Design review of a minibinder against a RelE/ParE family toxin

The target was a type II toxin-antitoxin system RelE/ParE family toxin from Bacteroidota.

Target sequence, possibly one domain of the protein: MNPKYTVIWERNALVEFKSILTYLHTQSSNASRIVKLKMLDRVELLKSNPRLAEADKLKSHPNTNFHAFVVFSYRLTYQIVEKEKLIRILRIRHTSKEPLNY

Starting 75-residue binder: METEREENAKAYELLMEAIRLLRAKGFSPEQIGEAVDFVFEKADRAGPEGFEEALEELLRAASSDDFDLEEFFAR

The predicted pose of the binder on its target:
Amino acid sequence: MNPKYTVIWERNALVEFKSILTYLHTQSSNASRIVKLKMLDRVELLKSNPRLAEADKLKSHPNTNFHAFVVFSYRLTYQIVEKEKLIRILRIRHTSKEPLNY
Amino acid sequence: METEREENAKAYELLMEAIRLLRAKGFSPEQIGEAVDFVFEKADRAGPEGFEEALEELLRAASSDDFDLEEFFAR
């Protein structure tokens, strides 16, 4: 049995995700739905493939526990907490915005 | 409350199960997206507990042999 990780959405990530989806909905309800589903599918893949994305190289001091992937124009950053088998969804931001410190 | 993280994790699991079920029934990505949007919109009025309830309603309806997505939206 392959161990599965539990996904935890941190408050900042939830707020940012909702804000992005709300903005996209004002532009195109279809675009909002497509981004929503693709992002959720990518997060689901992390449960069995937590290191599918490379380490977040946009940080000043890359850490192998912090990873990022891009869906369309949005970057999702997450942390792997190996001892607890957790994946913490930390931030979701448009790729044109400056990287943040965690 | 620290239970917010647990509730968010449960809601995420229910959402992904609903999506898997709708895909297994052959619905298109657009139809599945509409169903998810409907649940998100109901949750905006009711908060995190309402989100979980809306997800459970979708799962229950989608488990029915005679599930009709347009009828679900009419609820």

All structures and outcomes here came from prediction, not measurement, and real binding may differ.

Round 1 tried R20V+E34G. The binder's Arg20, in helix 1, formed a salt bridge with target Glu44, and its Glu34, in helix 2, lay against target Arg33. Set against the starting design, the variant was predicted to be a far weaker binder. It could not be placed reliably on the target. Valine cannot make the salt bridge and glycine tends to loosen a helix, so either could have been responsible.

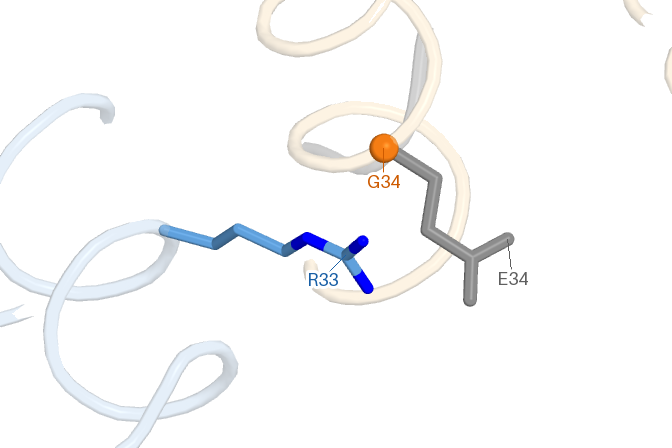
E34G beside target Arg33, with the old side chain gray, the new one orange and target residues blue. Dashes in these pictures mark polar contacts in a single prediction; the description keeps to bonds found in a majority of the models.

Round 2 tried N8M+E34Q, where the binder's Asn8 rested on target Leu14 and its Glu34 on target Arg33. The computed consequence was that binding worsened. Both new side chains kept the same partners, so the contacts did not explain the decline, though losing a negative charge near target Arg33 may have contributed.

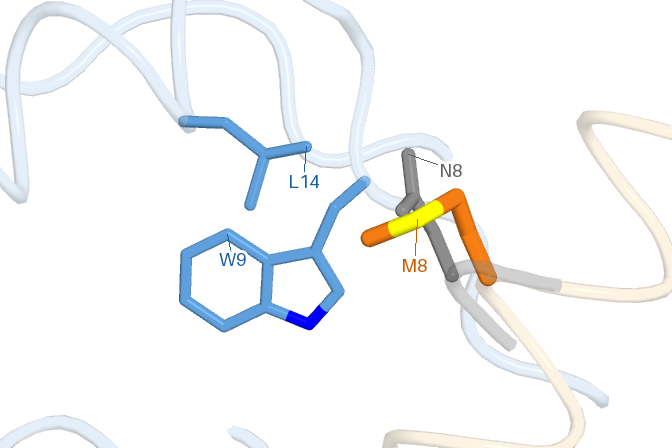
N8M with target Trp9 and Leu14.

Round 3 tried R75Q at the binder's C-terminus, which had no lasting contact with the target. Predicted binding strength seemed level with the incumbent's. Glutamine made no contact either, suggesting that this charge mattered little, and the starting design stayed.

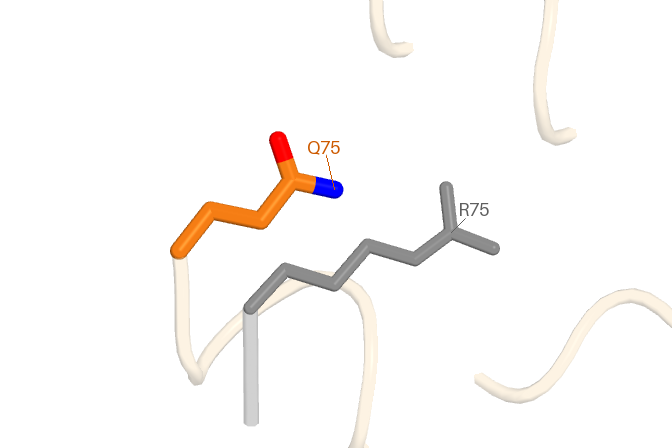
R75Q, with no target residue near enough to draw.

Round 4 tried A9M+L15V+E41Y. The binder's Ala9 grazed target Val7, its Leu15 sat against target Leu40, and its Glu41 had no regular partner. The binder ended up binding far worse in the prediction. No dependable complex emerged. Methionine may have crowded the target's strand, or the shorter valine may have weakened the hydrophobic contact with target Leu40.

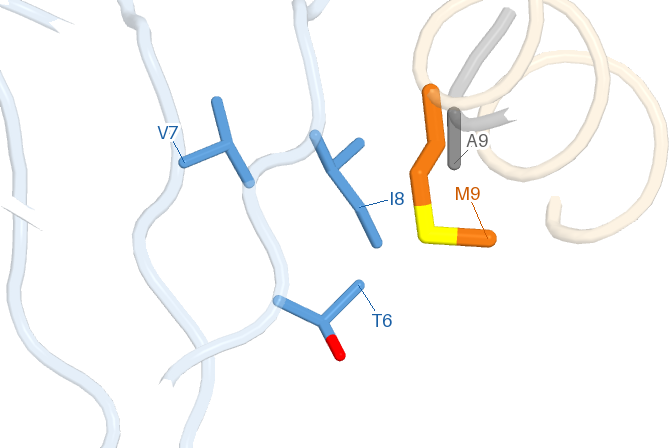
A9M with target Thr6, Val7 and Ile8.

Round 5 tried E7R+G33S. The binder's Glu7 had no stable target contact, while its Gly33, in helix 2, only brushed target Arg33 and Leu37. With these replacements, modelled engagement with the target was enhanced, and the variant became the incumbent. Binder Ser33 lay against target Arg33 and hydrogen-bonded to target Lys36, with a backbone bond included. Target Arg33 also left binder Glu34 and Asp37 for a salt bridge with binder Glu30. Since binder Arg7 found no partner, the small polar serine was the likelier contributor, although it was not tested alone.

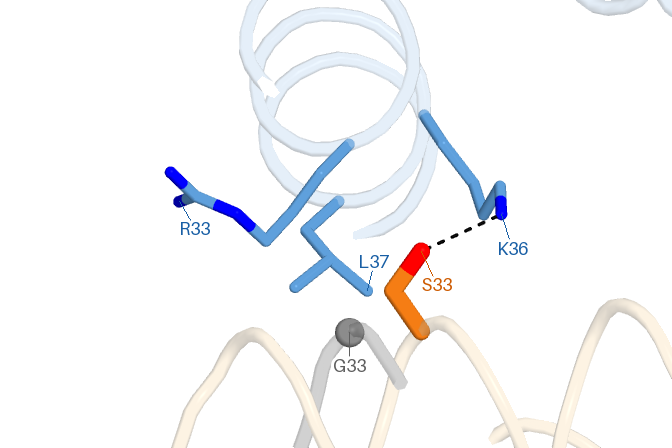
G33S with target Arg33, Lys36 and Leu37.

Round 6 tried R5K+Y12M+D37R. The binder's Arg5 touched target Ile8 and paired with Glu10, close to the like-charged Arg88. Binder Tyr12, in helix 1, nestled among target Val7, Trp9, Leu40 and Val43 and hydrogen-bonded to Glu44 and its backbone. Binder Asp37 paired with target Lys36. Against the incumbent, this was a much weaker predicted binder. Its position on the target was uncertain. Plausible causes included losing the tyrosine's ring and hydrogen bonds, and placing a positive charge opposite target Lys36.

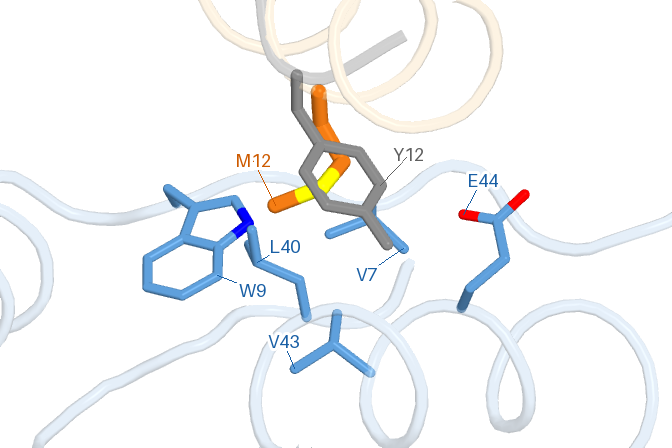
Y12M laid onto the earlier design's pose, with target Val7, Trp9, Leu40, Val43 and Glu44.

Round 7 tried Y12L+M16Y, changing that same tyrosine and the binder's Met16, one turn along, which lay across target Leu40 and Glu44. Predicted binding worsened sharply. No trustworthy binding mode appeared. Leucine cannot donate a side-chain hydrogen bond, and a tyrosine one turn away apparently did not compensate.

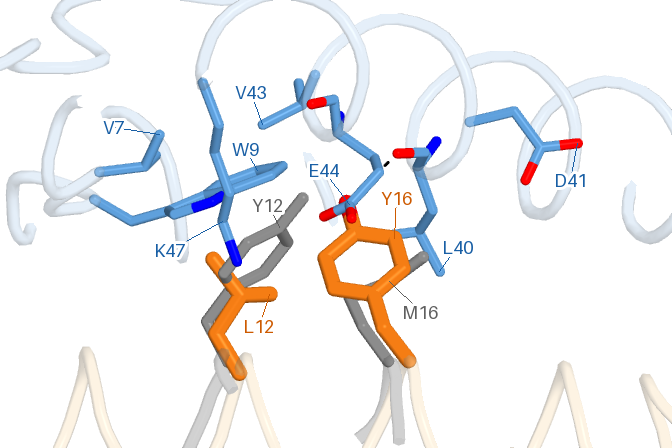
Y12L+M16Y with target Val7, Trp9, Leu40, Asp41, Val43, Glu44 and Lys47.

Round 8 tried A43G, at a helix 2 position of the binder with no persistent target contact. Computed binding strength seemed higher than the incumbent's, and the replacement was carried forward. Glycine made no contact either, leaving the gain unexplained, though a subtle shift in the binder's helix packing was possible.

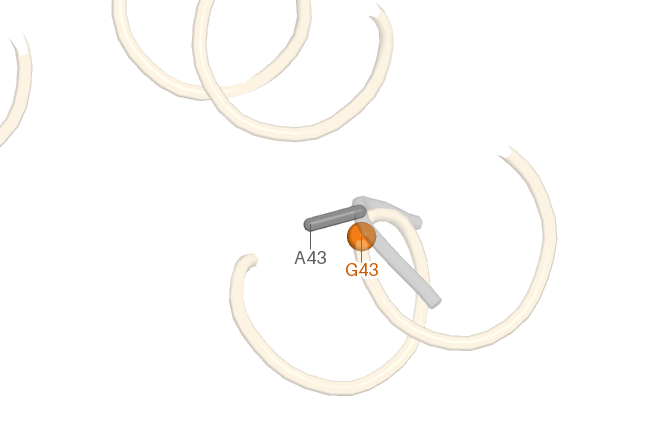
A43G, with no target residue within drawing range.

Round 9 tried E4I+E13R+M16R, all in helix 1. The binder's Glu4 and Glu13 formed salt bridges with target Arg11 and Lys47 respectively, with Glu13 also near the like-charged target Glu44. Binder Met16 covered target Leu40 and Glu44. The design ended up with worse predicted binding. Binder Arg16 paired with target Asp41 and Glu44 and hydrogen-bonded to the Leu40 backbone, but binder Ile4 and Arg13 had no partners. The new bonds apparently did not repay the lost salt bridges and hydrophobic contact.

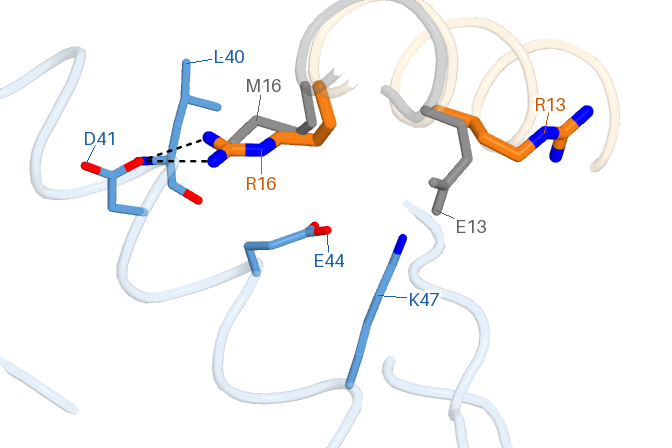
M16R+E13R with target Leu40, Asp41, Glu44 and Lys47.

Round 10 tried Y12L alone. In this incumbent, the binder's Tyr12 touched target Val7, Trp9 and Val43 and retained its hydrogen bonds to Glu44. On taking leucine, the binder's expected engagement was severely impaired. The complex could not be modelled with confidence. This isolated position 12 as critical and suggested that hydrophobic bulk without a ring or a polar group was insufficient there.

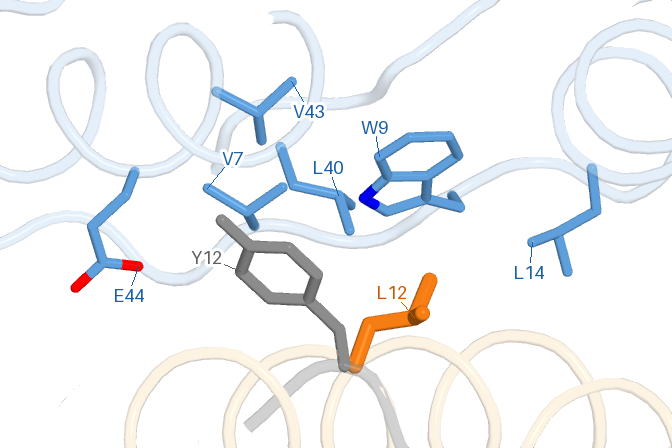
Y12L with target Val7, Trp9, Leu14, Leu40, Val43 and Glu44.

Round 11 tried Y12M+E30P+V36A. Alongside the tyrosine, this changed the binder's Glu30 and Val36, which leaned on target Arg33 and Lys36 respectively. The variant was modelled as a far weaker binder than the incumbent. Binder Met12 reached only target Trp9, Pro30 stayed against target Arg33, and Ala36 scarcely met target Lys36. Helix 1 picked up contacts with target Ile8, Glu10 and Leu14, but these seemingly could not offset the missing hydrogen bonds and thinner packing.

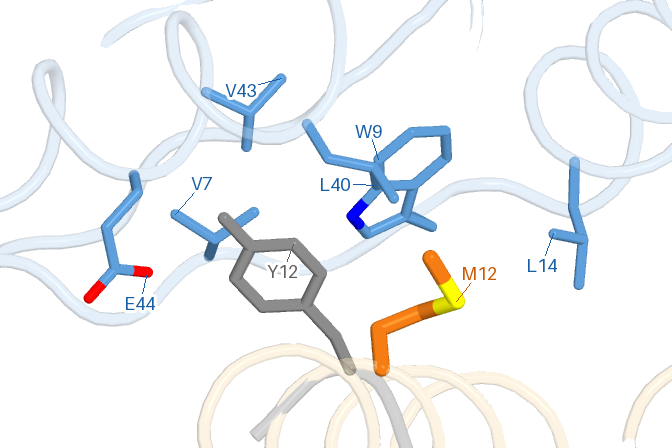
Y12M with target Val7, Trp9, Leu14, Leu40, Val43 and Glu44.

Round 12 tried E4L+A9G+S33A. The binder's Glu4 paired with target Arg11, its Ala9 skimmed target Thr6, Val7 and Ile8, and its Ser33 met target Arg33 and hydrogen-bonded to Lys36. In the prediction, binding deteriorated greatly. No reliable arrangement was found. The lost salt bridge, the missing hydroxyl and a glycine within helix 1 could each have contributed.

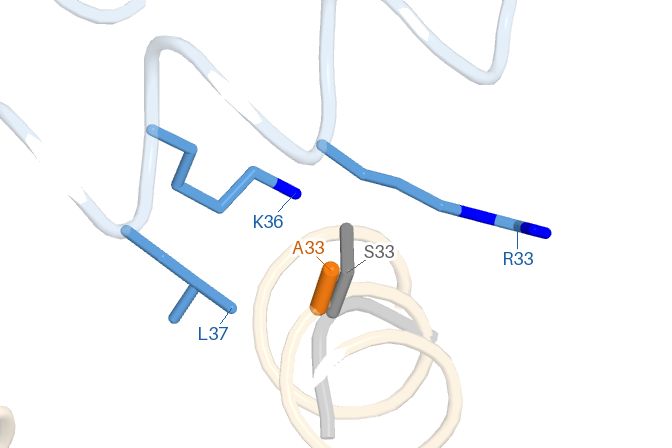
S33A with target Arg33, Lys36 and Leu37.

Round 13 tried Y12F+M16S+D44H. The binder's Tyr12 and Met16 both met target Glu44 and nearby hydrophobic residues, while its Asp44 lightly touched target Lys18. Predicted binding strength seemed far below the incumbent's. The binder had no well-defined placement. Phenylalanine kept the ring without the hydroxyl, hinting that hydrogen bonding mattered, but shrinking binder Met16 or neutralizing binder Asp44 could also have been responsible.

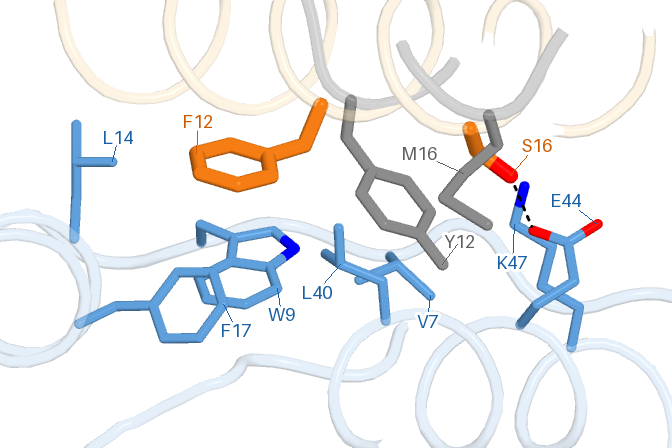
Y12F+M16S with target Val7, Trp9, Leu14, Phe17, Leu40, Glu44 and Lys47.

Round 14 tried R5E+N8S+F51E. The binder's Arg5 still lay on target Ile8, paired with Glu10 and close to Arg88. Its Asn8 now hydrogen-bonded to the target's Trp9 backbone, and its Phe51, in helix 3, had no consistent target contact. The binder ended up binding better in the model, and all three replacements were kept. Binder Glu5 still touched target Ile8 and now paired with Arg88, at the price of sitting near Glu10. Binder Ser8 preserved the backbone bond, Glu51 formed a salt bridge with target Lys18, and Phe40 settled against target Phe17 and Lys18. Better charge matching probably helped, though no single replacement could be credited.

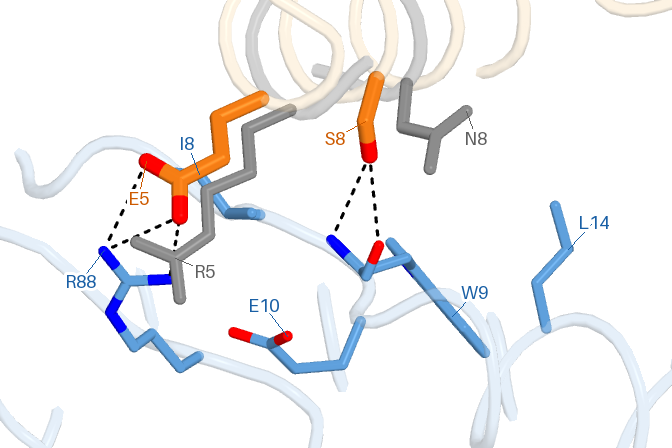
R5E+N8S with target Ile8, Trp9, Glu10, Leu14 and Arg88.

Round 15 tried Y12H+D66G. The binder's Tyr12 still touched target Val7, Trp9 and Val43 and bonded to Glu44, while its Asp66 sat in a loop without a target partner. With this pair, expected engagement was roughly preserved, and the incumbent stayed. Binder His12 contacted target Val7 and Val43 and hydrogen-bonded to Trp9 and Glu44, while binder Gly66 made no contact. A ring capable of hydrogen bonding seemed to be what tyrosine and histidine offered and the other residues tried there lacked.

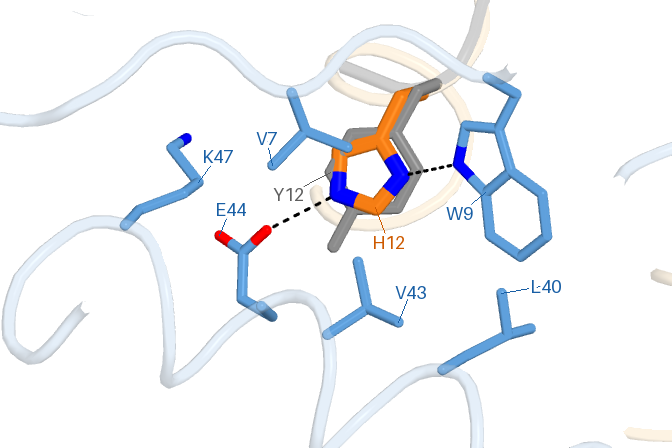
Y12H with target Val7, Trp9, Leu40, Val43, Glu44 and Lys47.

Round 16 tried M16F+S33M. The binder's Met16 lay over target Leu40 and Glu44, and its Ser33 was tucked against target Arg33 and bonded to Lys36. Beside the incumbent, the variant was a far weaker predicted binder. It yielded no credible complex. A rigid ring may have fitted poorly at position 16, or methionine may have been too large and nonpolar at position 33.

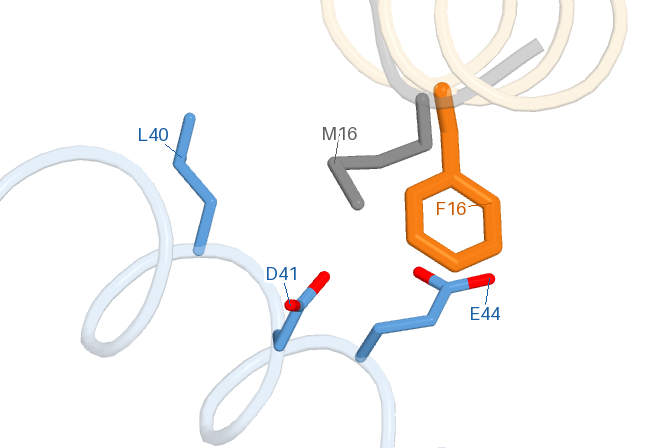
M16F laid onto the earlier design's pose, with target Leu40, Asp41 and Glu44.

The best design came from round 14 and carried R5E+E7R+N8S+G33S+A43G+F51E. It had a confidently modelled interface and was predicted to bind far better than the start.

Final binder sequence: METEEERSAKAYELLMEAIRLLRAKGFSPEQISEAVDFVFEKGDRAGPEGEEEALEELLRAASSDDFDLEEFFAR

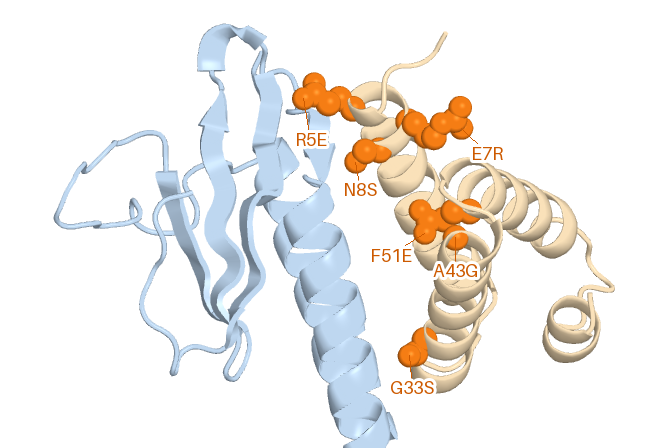
The final complex, with the target pale blue, the binder pale orange and side chains that differ from the start as orange spheres.

Overall, the predictions favored a hydrogen-bonding ring, tyrosine or histidine, at binder position 12, among target Val7, Trp9, Val43 and Glu44. Around it they favored hydrophobic Leu15 and flexible Met16 over target Leu40, and Phe40 against target Phe17. Small polar residues suited binder position 8, by the target's Trp9 backbone, and position 33, by target Lys36. Gly43 helped without any direct contact.

The favored design also matched charges. Binder Glu5, Glu13 and Asp37 faced target Arg88, Lys47 and Lys36 respectively, and binder Asp44 and Glu51 both faced target Lys18. Binder Arg20 and Arg23 met target Glu44 and Asp41.

The clearest thing to avoid was a nonpolar side chain at binder position 12. The predictions also disfavored replacing Met16, swapping Ser33 for a nonpolar residue, and removing the salt-bridging charges at binder positions 4, 13, 20 and 37, although that evidence came only from combined replacements.